# Shaping a minibinder around a proline on a thioesterase domain

A proline sits at the heart of this binding site, with hydrophobic strand residues nearby and positively charged lysine and arginine side chains on its flanks. It belongs to a thioesterase domain-containing protein from Silvanigrellaceae, the target of a 63-residue helical minibinder.

Target sequence: MSKNKIEIGTQKSLFLYETKVRVGDLNYANHLGHDNLIKIIHDVRMSFLEKYNLGEINLEMNIGLIIANLNINYLGQSYLNDLLKINVFPGEIFNSSFEILYKIENQKELISICSTTMVCCDINKKRPVRIPEIFLKVLKYENFI

Starting binder: MYVYEFKNPQAGFVQLAALNADPEFAEEYGVVEYTAEDGIYRVYFETEESREAFAEYAEDLDQ

Predicted complex (target, then binder):
């Protein structure tokens, strides 16, 4: 039963994203909405990929990423103007898919740990394909050049 | 009906997610149905030719 708990082991953070909780991120109870957290992690993922000259759509490699699974552990609340620090970690890596992990903290506490399973697809044939090497180099730590 | 059963459950999960997300993928291979029961992922075809074409594509990804 334990069981949908997402854990970040000993792997290093690949990317740090910082933002602020804004009015548009609040739900009716005046704290960061669970649905808006999904939008925030999408922004984080886009920024992370962009830093490494990757993207969810890459026409040169003919690769598009789709999400097969999204898991979110909601562990704390956050409020207007709270500063969020989101660290990005690699999760498990498979033949045509990989996990991205997100650790979201504010000034006081851990807010959430999230995971997305990303599938590498051929844009034209719209079917899963093997993860390109340039993604693997980023996911398996930059120190493997 | 003819069936392709994935040896690697994670590969099967990913493939079914893609089949569900894009009708053109399923249509290209003549996929009639797919199931995910008890961690066993299967794709069904009306002809042996369709299943063999899918298997040829999928085997490399289905370690």
């Amino acid at each position: 039963m334990s069981k949908n708990k997402i854990e970040i082991g000993t792997q290093k953070s690949l990317f740090l994203y910082e933002t602020k909780v804004r009015v548009g991120d609040l739900n009716y109870a005046n704290h960061l909405g669970h649905d808006n957290l999904i939008k925030i992690i999408h922004d984080v993922r886009m920024s992370f990929l962009e830093k490494y000259n990757l993207g969810e759509i890459n026409l040169e490699m003919n690769i598009g990423l789709i999400i097969a699974n999204l898991n979110i552990n909601y562990l704390g609340q956050s409020y207007l103007n709270d500063l969020l620090k989101i660290n990005v970690f690699p999760g498990e890596i498979f033949n045509s898919s990989f996990e991205i992990l997100y650790k979201i903290e504010n000034q006081k506490e851990l807010i959430s740990i999230c995971s997305t399973t990303m599938v590498c697809c051929d844009i034209n044939k719209k079917r899963p394909v093997r993860i390109p090497e340039i993604f693997l180099k980023v996911l398996k730590y930059e120190n493997f050049i | 009906m003819y069936v392709y059963e994935f040896k690697n459950p994670q590969a099967g999960f990913v493939q079914l997610a893609a089949l569900n997300a894009d009708p053109e993928f399923a249509e290209e291979y003549g996929v009639v149905e797919y199931t995910a029961e008890d961690g066993i992922y299967r794709v069904y075809f009306e002809t042996e030719e369709s299943r063999e074409a899918f298997a040829e594509y999928a085997e490399d990804l289905d370690q």

Every structure and effect described here was predicted by computer, not measured.

In the starting model, the binder's first helix lay against target residues A68, F94, V119 and the proline, P128. The second helix met the target's K126 and R127, and the third reached along to N95 and R130. Throughout, residues numbered up to 63 are the binder's, and higher numbers are the target's.

## 1. F13N, A17M and Y57E

In the first helix, F13 rested on target A68 and N69, and A17 also touched A68. In the third, Y57 lay against R127 and hydrogen-bonded to the backbone of P128. With all three replaced, the design was predicted to be a far inferior binder.

The variant could not be placed reliably on the target, and it was dropped. Trading two aromatic rings for polar groups may have removed too much packing surface.

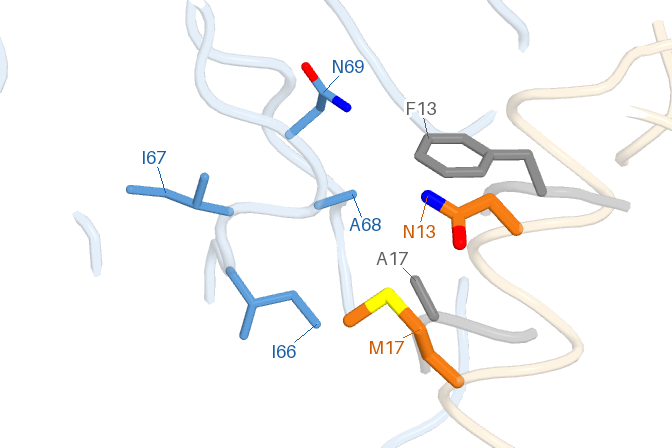
F13N and A17M near target I66, A68 and N69, with old side chains in gray, new ones in orange and target residues in blue. Here and below, any dashes link polar atoms that lie close in one sampled model; some don't hold up in repeat predictions, and the text doesn't count them.

## 2. Q10E and L61F

Q10, in the first helix, leaned on target F94. L61, in the third, touched V129 and R130 while its backbone hydrogen-bonded to N95. This variant was expected to bind less tightly than the starting design.

Its position was too uncertain to reveal new contacts, so neither the added charge nor the larger ring could be singled out. The starting design stayed.

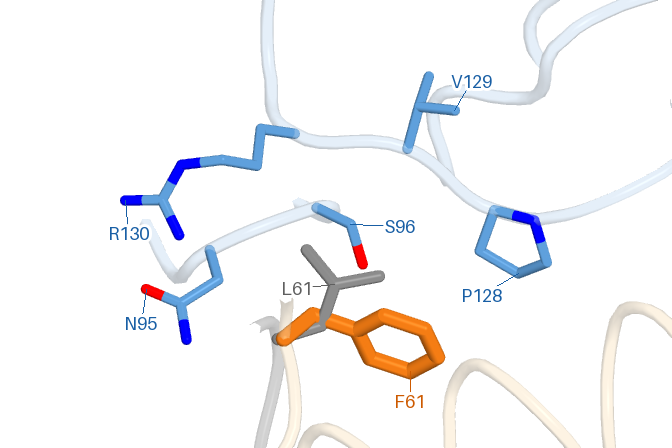
L61F beside target N95, P128, V129 and R130.

## 3. D22F and F25L

D22, in the loop after the first helix, touched target K126, while F25 in the second helix covered R127 and P128. Carrying both substitutions, the modelled complex appeared far more stable, and this became the best design so far.

F22 reached C121 as well as K126, whereas L25 only grazed the target. The first helix gained contacts from Q10 to S97, F13 to T117 and A21 to I66, though the Y57 hydrogen bond to P128 and a salt bridge from D60 to R130 disappeared. Moving the ring into the loop plausibly covered hydrophobic surface and let the first helix settle closer.

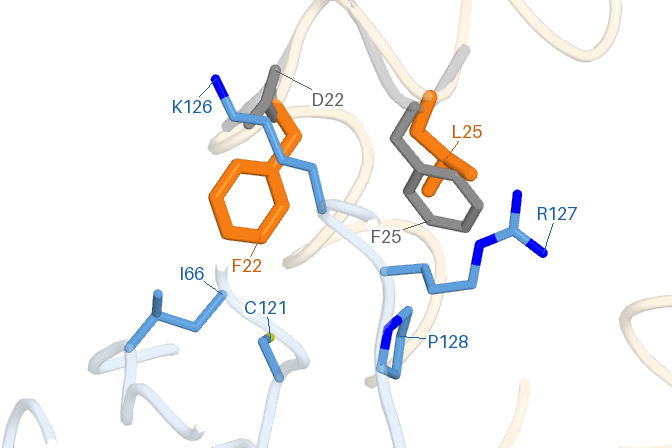
D22F and F25L against target I66, C121, K126, R127 and P128.

## 4. A17V and E24V

A17 sat on target A68, and E24 in the second helix lay along K126 and formed a salt bridge with it. With valine at both positions, the design was predicted to be about equivalent to the best so far, and it was not adopted.

Each valine kept the old packing partner, but the salt bridge was gone, as were the first helix's contacts with T117 and I66. L25 gained contact with R127. The charge pair may have contributed little, or the changes may have offset one another.

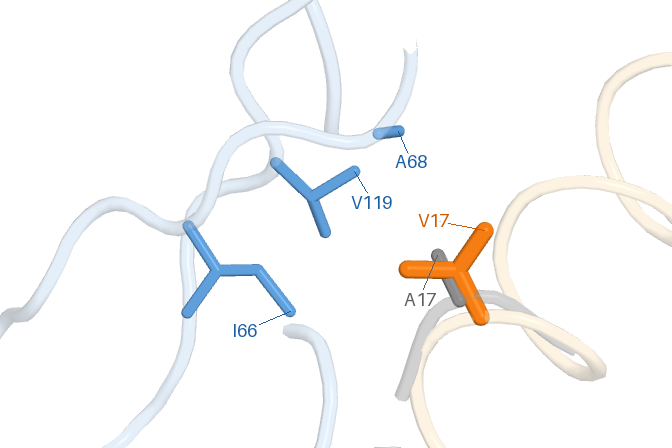
A17V near target I66, A68 and V119.

## 5. Q10E and L61F on the new background

Q10 now hydrogen-bonded to target S97 besides touching F94. L61 nestled against P128 and V129, with backbone hydrogen bonds to N95 and R130. The variant was expected to bind far less tightly than the best design so far.

E10 kept its contacts and added hydrogen bonds to the backbone of S96 and S97. F61 still packed but lost its backbone bonds, and binder E28 and Y29 lost their polar links to R127. The bulky ring may have displaced the end of the third helix.

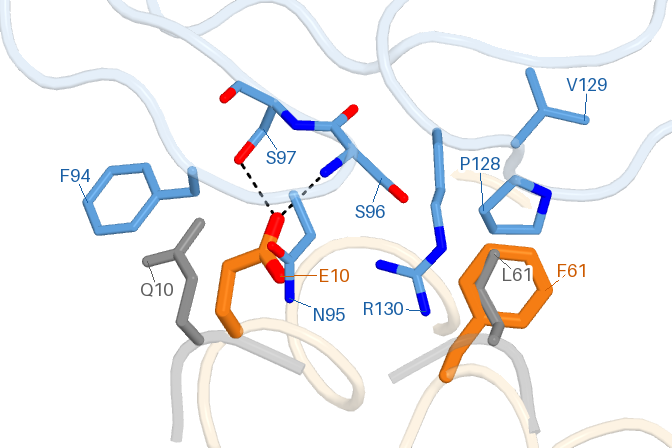
Q10E and L61F among target F94, N95, S97, P128 and V129.

## 6. A17Q, F22I and D60S

A17 touched target A68, F22 spanned C121 and K126, and the backbone of D60 in the third helix hydrogen-bonded to R130. With these substitutions, the computed complex looked less stable than the best so far.

Q17 stayed on A68, but I22 no longer reached C121, and S60 only brushed R130. Contacts with I66 and T117 also went. A short, branched isoleucine probably could not cover what the ring had, although the other changes may have shared the cost.

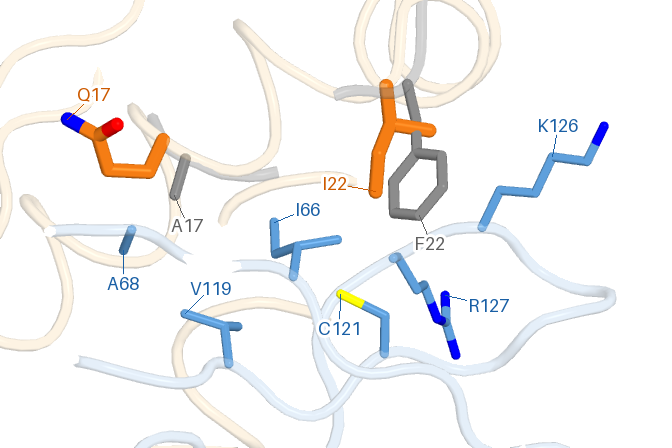
F22I and A17Q with target I66, A68, C121 and K126.

## 7. Q15V and Q63D

Q15, in the first helix, lay against target P128, while the terminal Q63 made only glancing contact with R130. With both replaced, the design was predicted to be a much poorer binder.

V15 scarcely reached P128, and D63 just skimmed N95. Although unchanged, L61 lost its backbone hydrogen bonds and its contact with V129. This suggested a loosened binder tail, which either substitution could have caused.

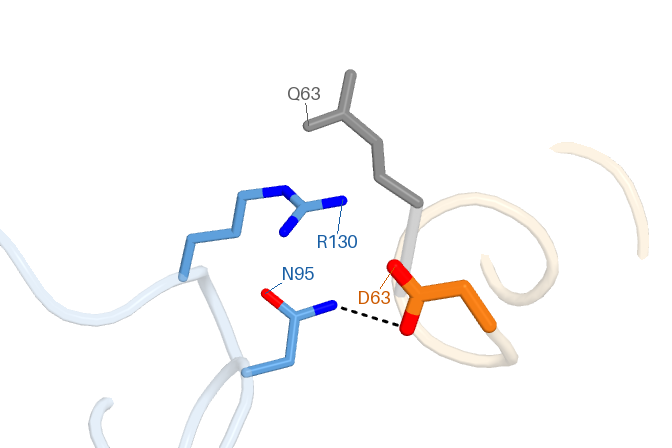
Q63D near target N95 and R130, with the old binder laid onto the new pose.

## 8. V14W and F22M

V14, in the first helix, fitted against target V119 and P128, and F22 lay on C121 and K126. The variant was expected to bind much more weakly than the best design so far.

No dependable arrangement of the complex emerged. Tryptophan was probably too large for the valine's space, and losing the loop's ring may have added to the damage.

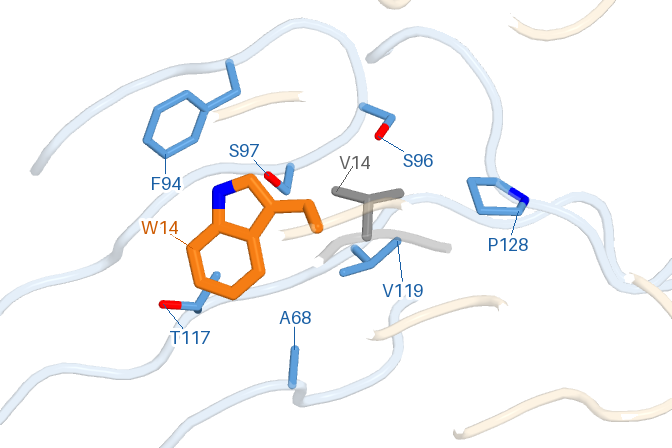
V14W among target S96, S97, V119 and P128.

## 9. A18W, L25A and L61D

A18 in the first helix touched target P128, and L25 grazed K126 through P128. L61 packed against P128 and V129, its backbone bonded to N95 and R130. Carrying these substitutions, the modelled complex appeared far less stable.

W18 spread over C121, K126, R127 and P128 and hydrogen-bonded to the K126 backbone, but F22 lost C121 and A21 lost I66. A25 hardly touched the target, and D61 exchanged its packing for a hydrogen bond to S96. The tryptophan seemed to crowd out its neighbors while aspartate removed a hydrophobic anchor.

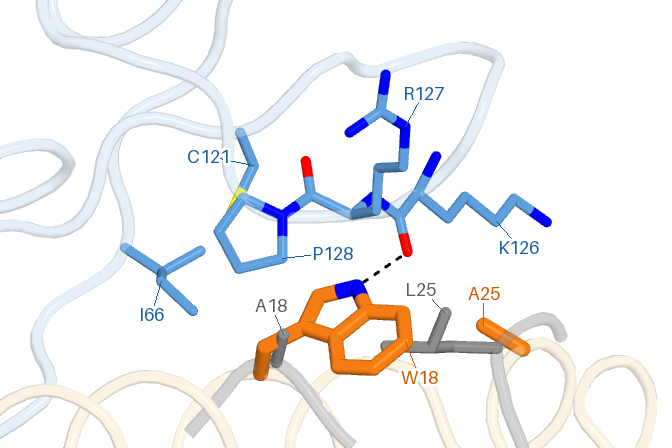
A18W and L25A beside target C121, K126, R127 and P128.

## 10. F22Y, Y57E and L61I

F22 covered target C121 and K126, Y57 lay along R127, and L61 held the third helix against P128 and V129. With the three substitutions installed, the predicted binder was far inferior to the best so far.

Y22 added contact with I66, and E57 formed a salt bridge with R127. However, I61 kept only P128, losing V129 and its backbone hydrogen bonds. Isoleucine branches closer to the backbone than leucine, and a poorer fit may have outweighed those gains.

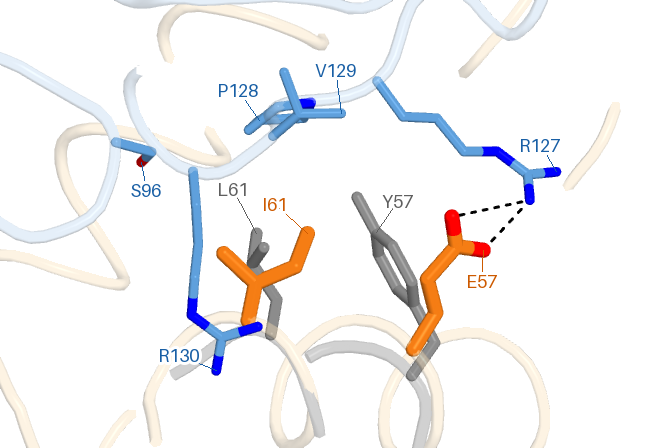
L61I and Y57E near target R127, P128, V129 and R130.

## 11. A17F, E24L and Q63M

A17 rested on target A68, E24 paired with K126, and Q63 lightly brushed R130. This variant was expected to hold the target far less tightly than the best design so far.

The binder shifted. Neither F17 nor L24 found a lasting contact, M63 landed on P128, and Q10 and F13 lost contacts with F94, S97 and A68. Since the E24 salt bridge had seemed dispensable in variant 4, a ring prying up the first helix was a plausible cause.

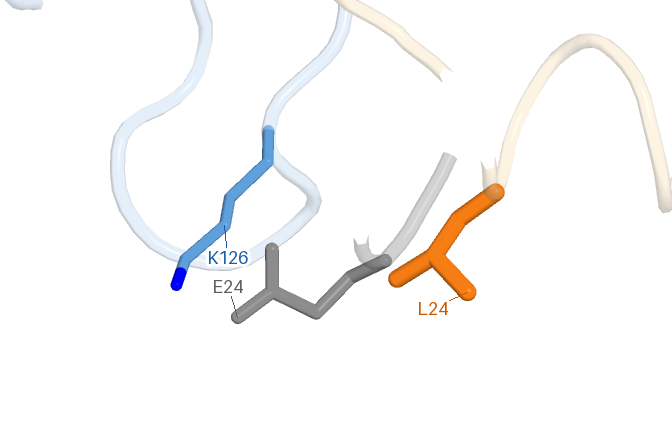
E24L beside target K126.

## 12. A18K and A21R

These two alanines in the first helix faced the target, A18 against P128 and A21 against I66. With both made basic, the computed complex looked far less stable.

The binder had no convincing placement. Long, positive side chains probably suited neither the close hydrophobic contact nor the nearby charges of K126 and R127.

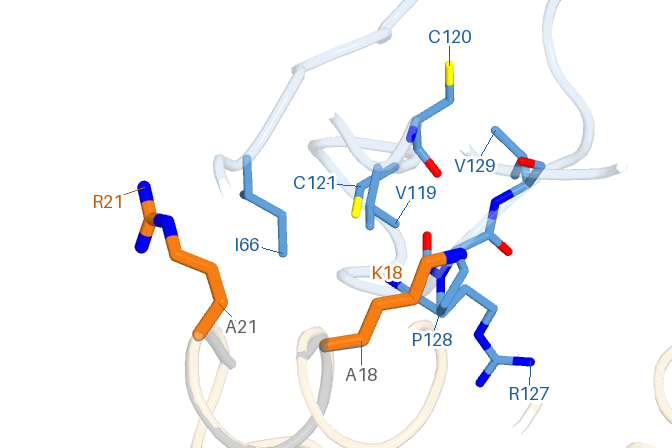
A18K and A21R near target I66, C121, R127 and P128, with the variant laid onto the earlier design's pose.

## 13. Q10E, F13L and A18G

Along the first helix, Q10 met target F94 and S97, F13 covered A68, N69 and T117, and A18 touched P128. With these substitutions, the design was predicted to be a superior binder, and it replaced variant 3 as the best so far.

E10 preserved the glutamine's contacts, L13 kept only A68, and G18 barely met the target. Elsewhere, F22 and L25 gained packing against R127, Y29 lost its hydrogen bond there, and D62 took over the backbone bond to N95 from L61. Smaller side chains may have eased the fit, and glutamate may have suited the basic site, but no substitution was tested alone.

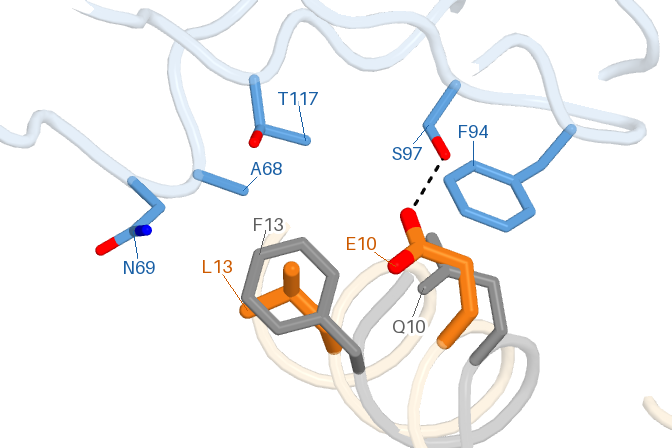
Q10E and F13L with target A68, N69, F94, S97 and T117.

## 14. V14I, L25Y and E28R

V14 now touched target S96, V119 and P128. In the second helix, L25 leaned on R127 and E28 formed a salt bridge with it. The variant was expected to bind less tightly than the new best design.

I14 added S97 and Y25 added P128, while R28 gave up the salt bridge for a hydrogen bond to the K125 backbone. Y29 and Y57 gained hydrogen bonds, but F22 lost R127. Reversing a charge beside that arginine may have cost more than the added contacts returned.

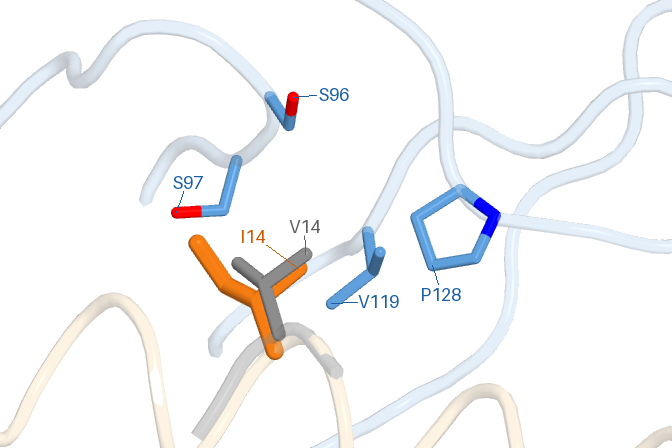
V14I against target S96, S97, V119 and P128.

## 15. L13A, Y57R and D62A

L13 sat on target A68, Y57 lay against R127, and D62 at the end of the third helix bonded to N95 through its backbone. Carrying these substitutions, the modelled complex appeared far less stable than the best so far.

A62 kept the backbone bond, but A13 scarcely reached A68, and R57 put a positive charge close to R127. Lost packing and charge repulsion were the likely causes.

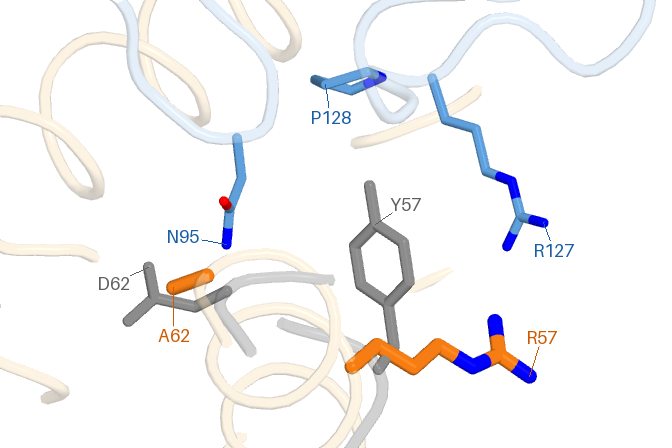
Y57R and D62A near target N95, R127 and P128.

## 16. V14R and A17W

V14 was tucked against target S96, V119 and P128, with A17 a helical turn away on A68. With both enlarged, the design was predicted to be an inferior binder, and it was not kept.

W17 stretched across I66, A68, V119, C121 and P128, while R14 touched S97 and V119 but left P128. Meanwhile, L13 lost A68, A21 lost I66 and L61 lost P128. As in variant 9, a large residue apparently gained contacts at its neighbors' expense.

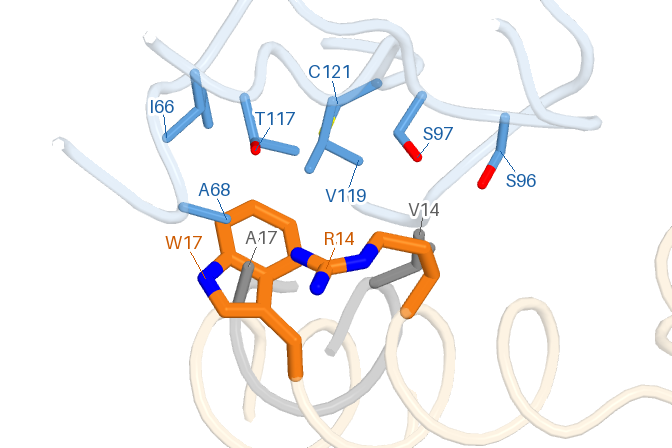
A17W and V14R among target I66, A68, S97, V119 and C121.

## What this target wants from a binder

Variant 13 was the best design overall. It carried Q10E, F13L, A18G, D22F and F25L, had a confidently modelled interface, and was predicted to bind far better than the start.

Final binder: MYVYEFKNPEAGLVQLAGLNAFPELAEEYGVVEYTAEDGIYRVYFETEESREAFAEYAEDLDQ

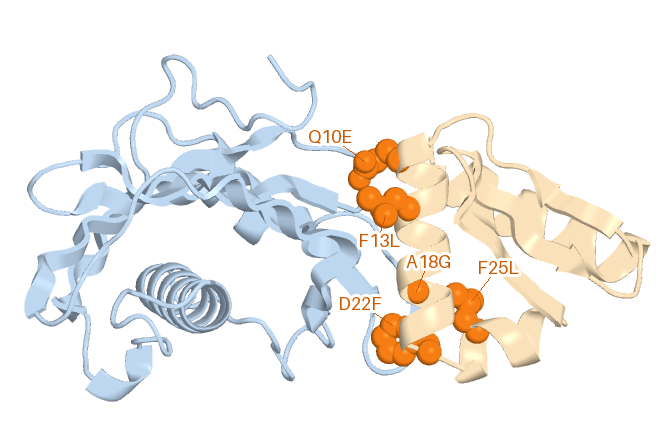
The whole final complex, with the target in pale blue, the binder in pale orange and side chains that differ from the start as orange spheres.

Because substitutions always came in groups, preferences at single positions remain inferences. The predictions favor a compact face on the binder's first helix: valine at 14 against target V119 and P128, leucine at 13 on A68, and small residues at 17, 18 and 21. Glutamate or glutamine at 10 can hydrogen-bond to S97. In the loop, they favor phenylalanine at 22 over C121 and K126, paired with leucine at 25.

Around target R127, the predictions favor tyrosine at 57 for packing and glutamate at 28 for a salt bridge, while the bridge from 24 to K126 seems optional. Leucine at 61 suits P128 and V129, with the nearby binder backbone bonding to N95 and R130. The predictions argue against bulky residues at 14, 17 and 18, replacements for Y57 or L61, and new positive charges facing this already basic site.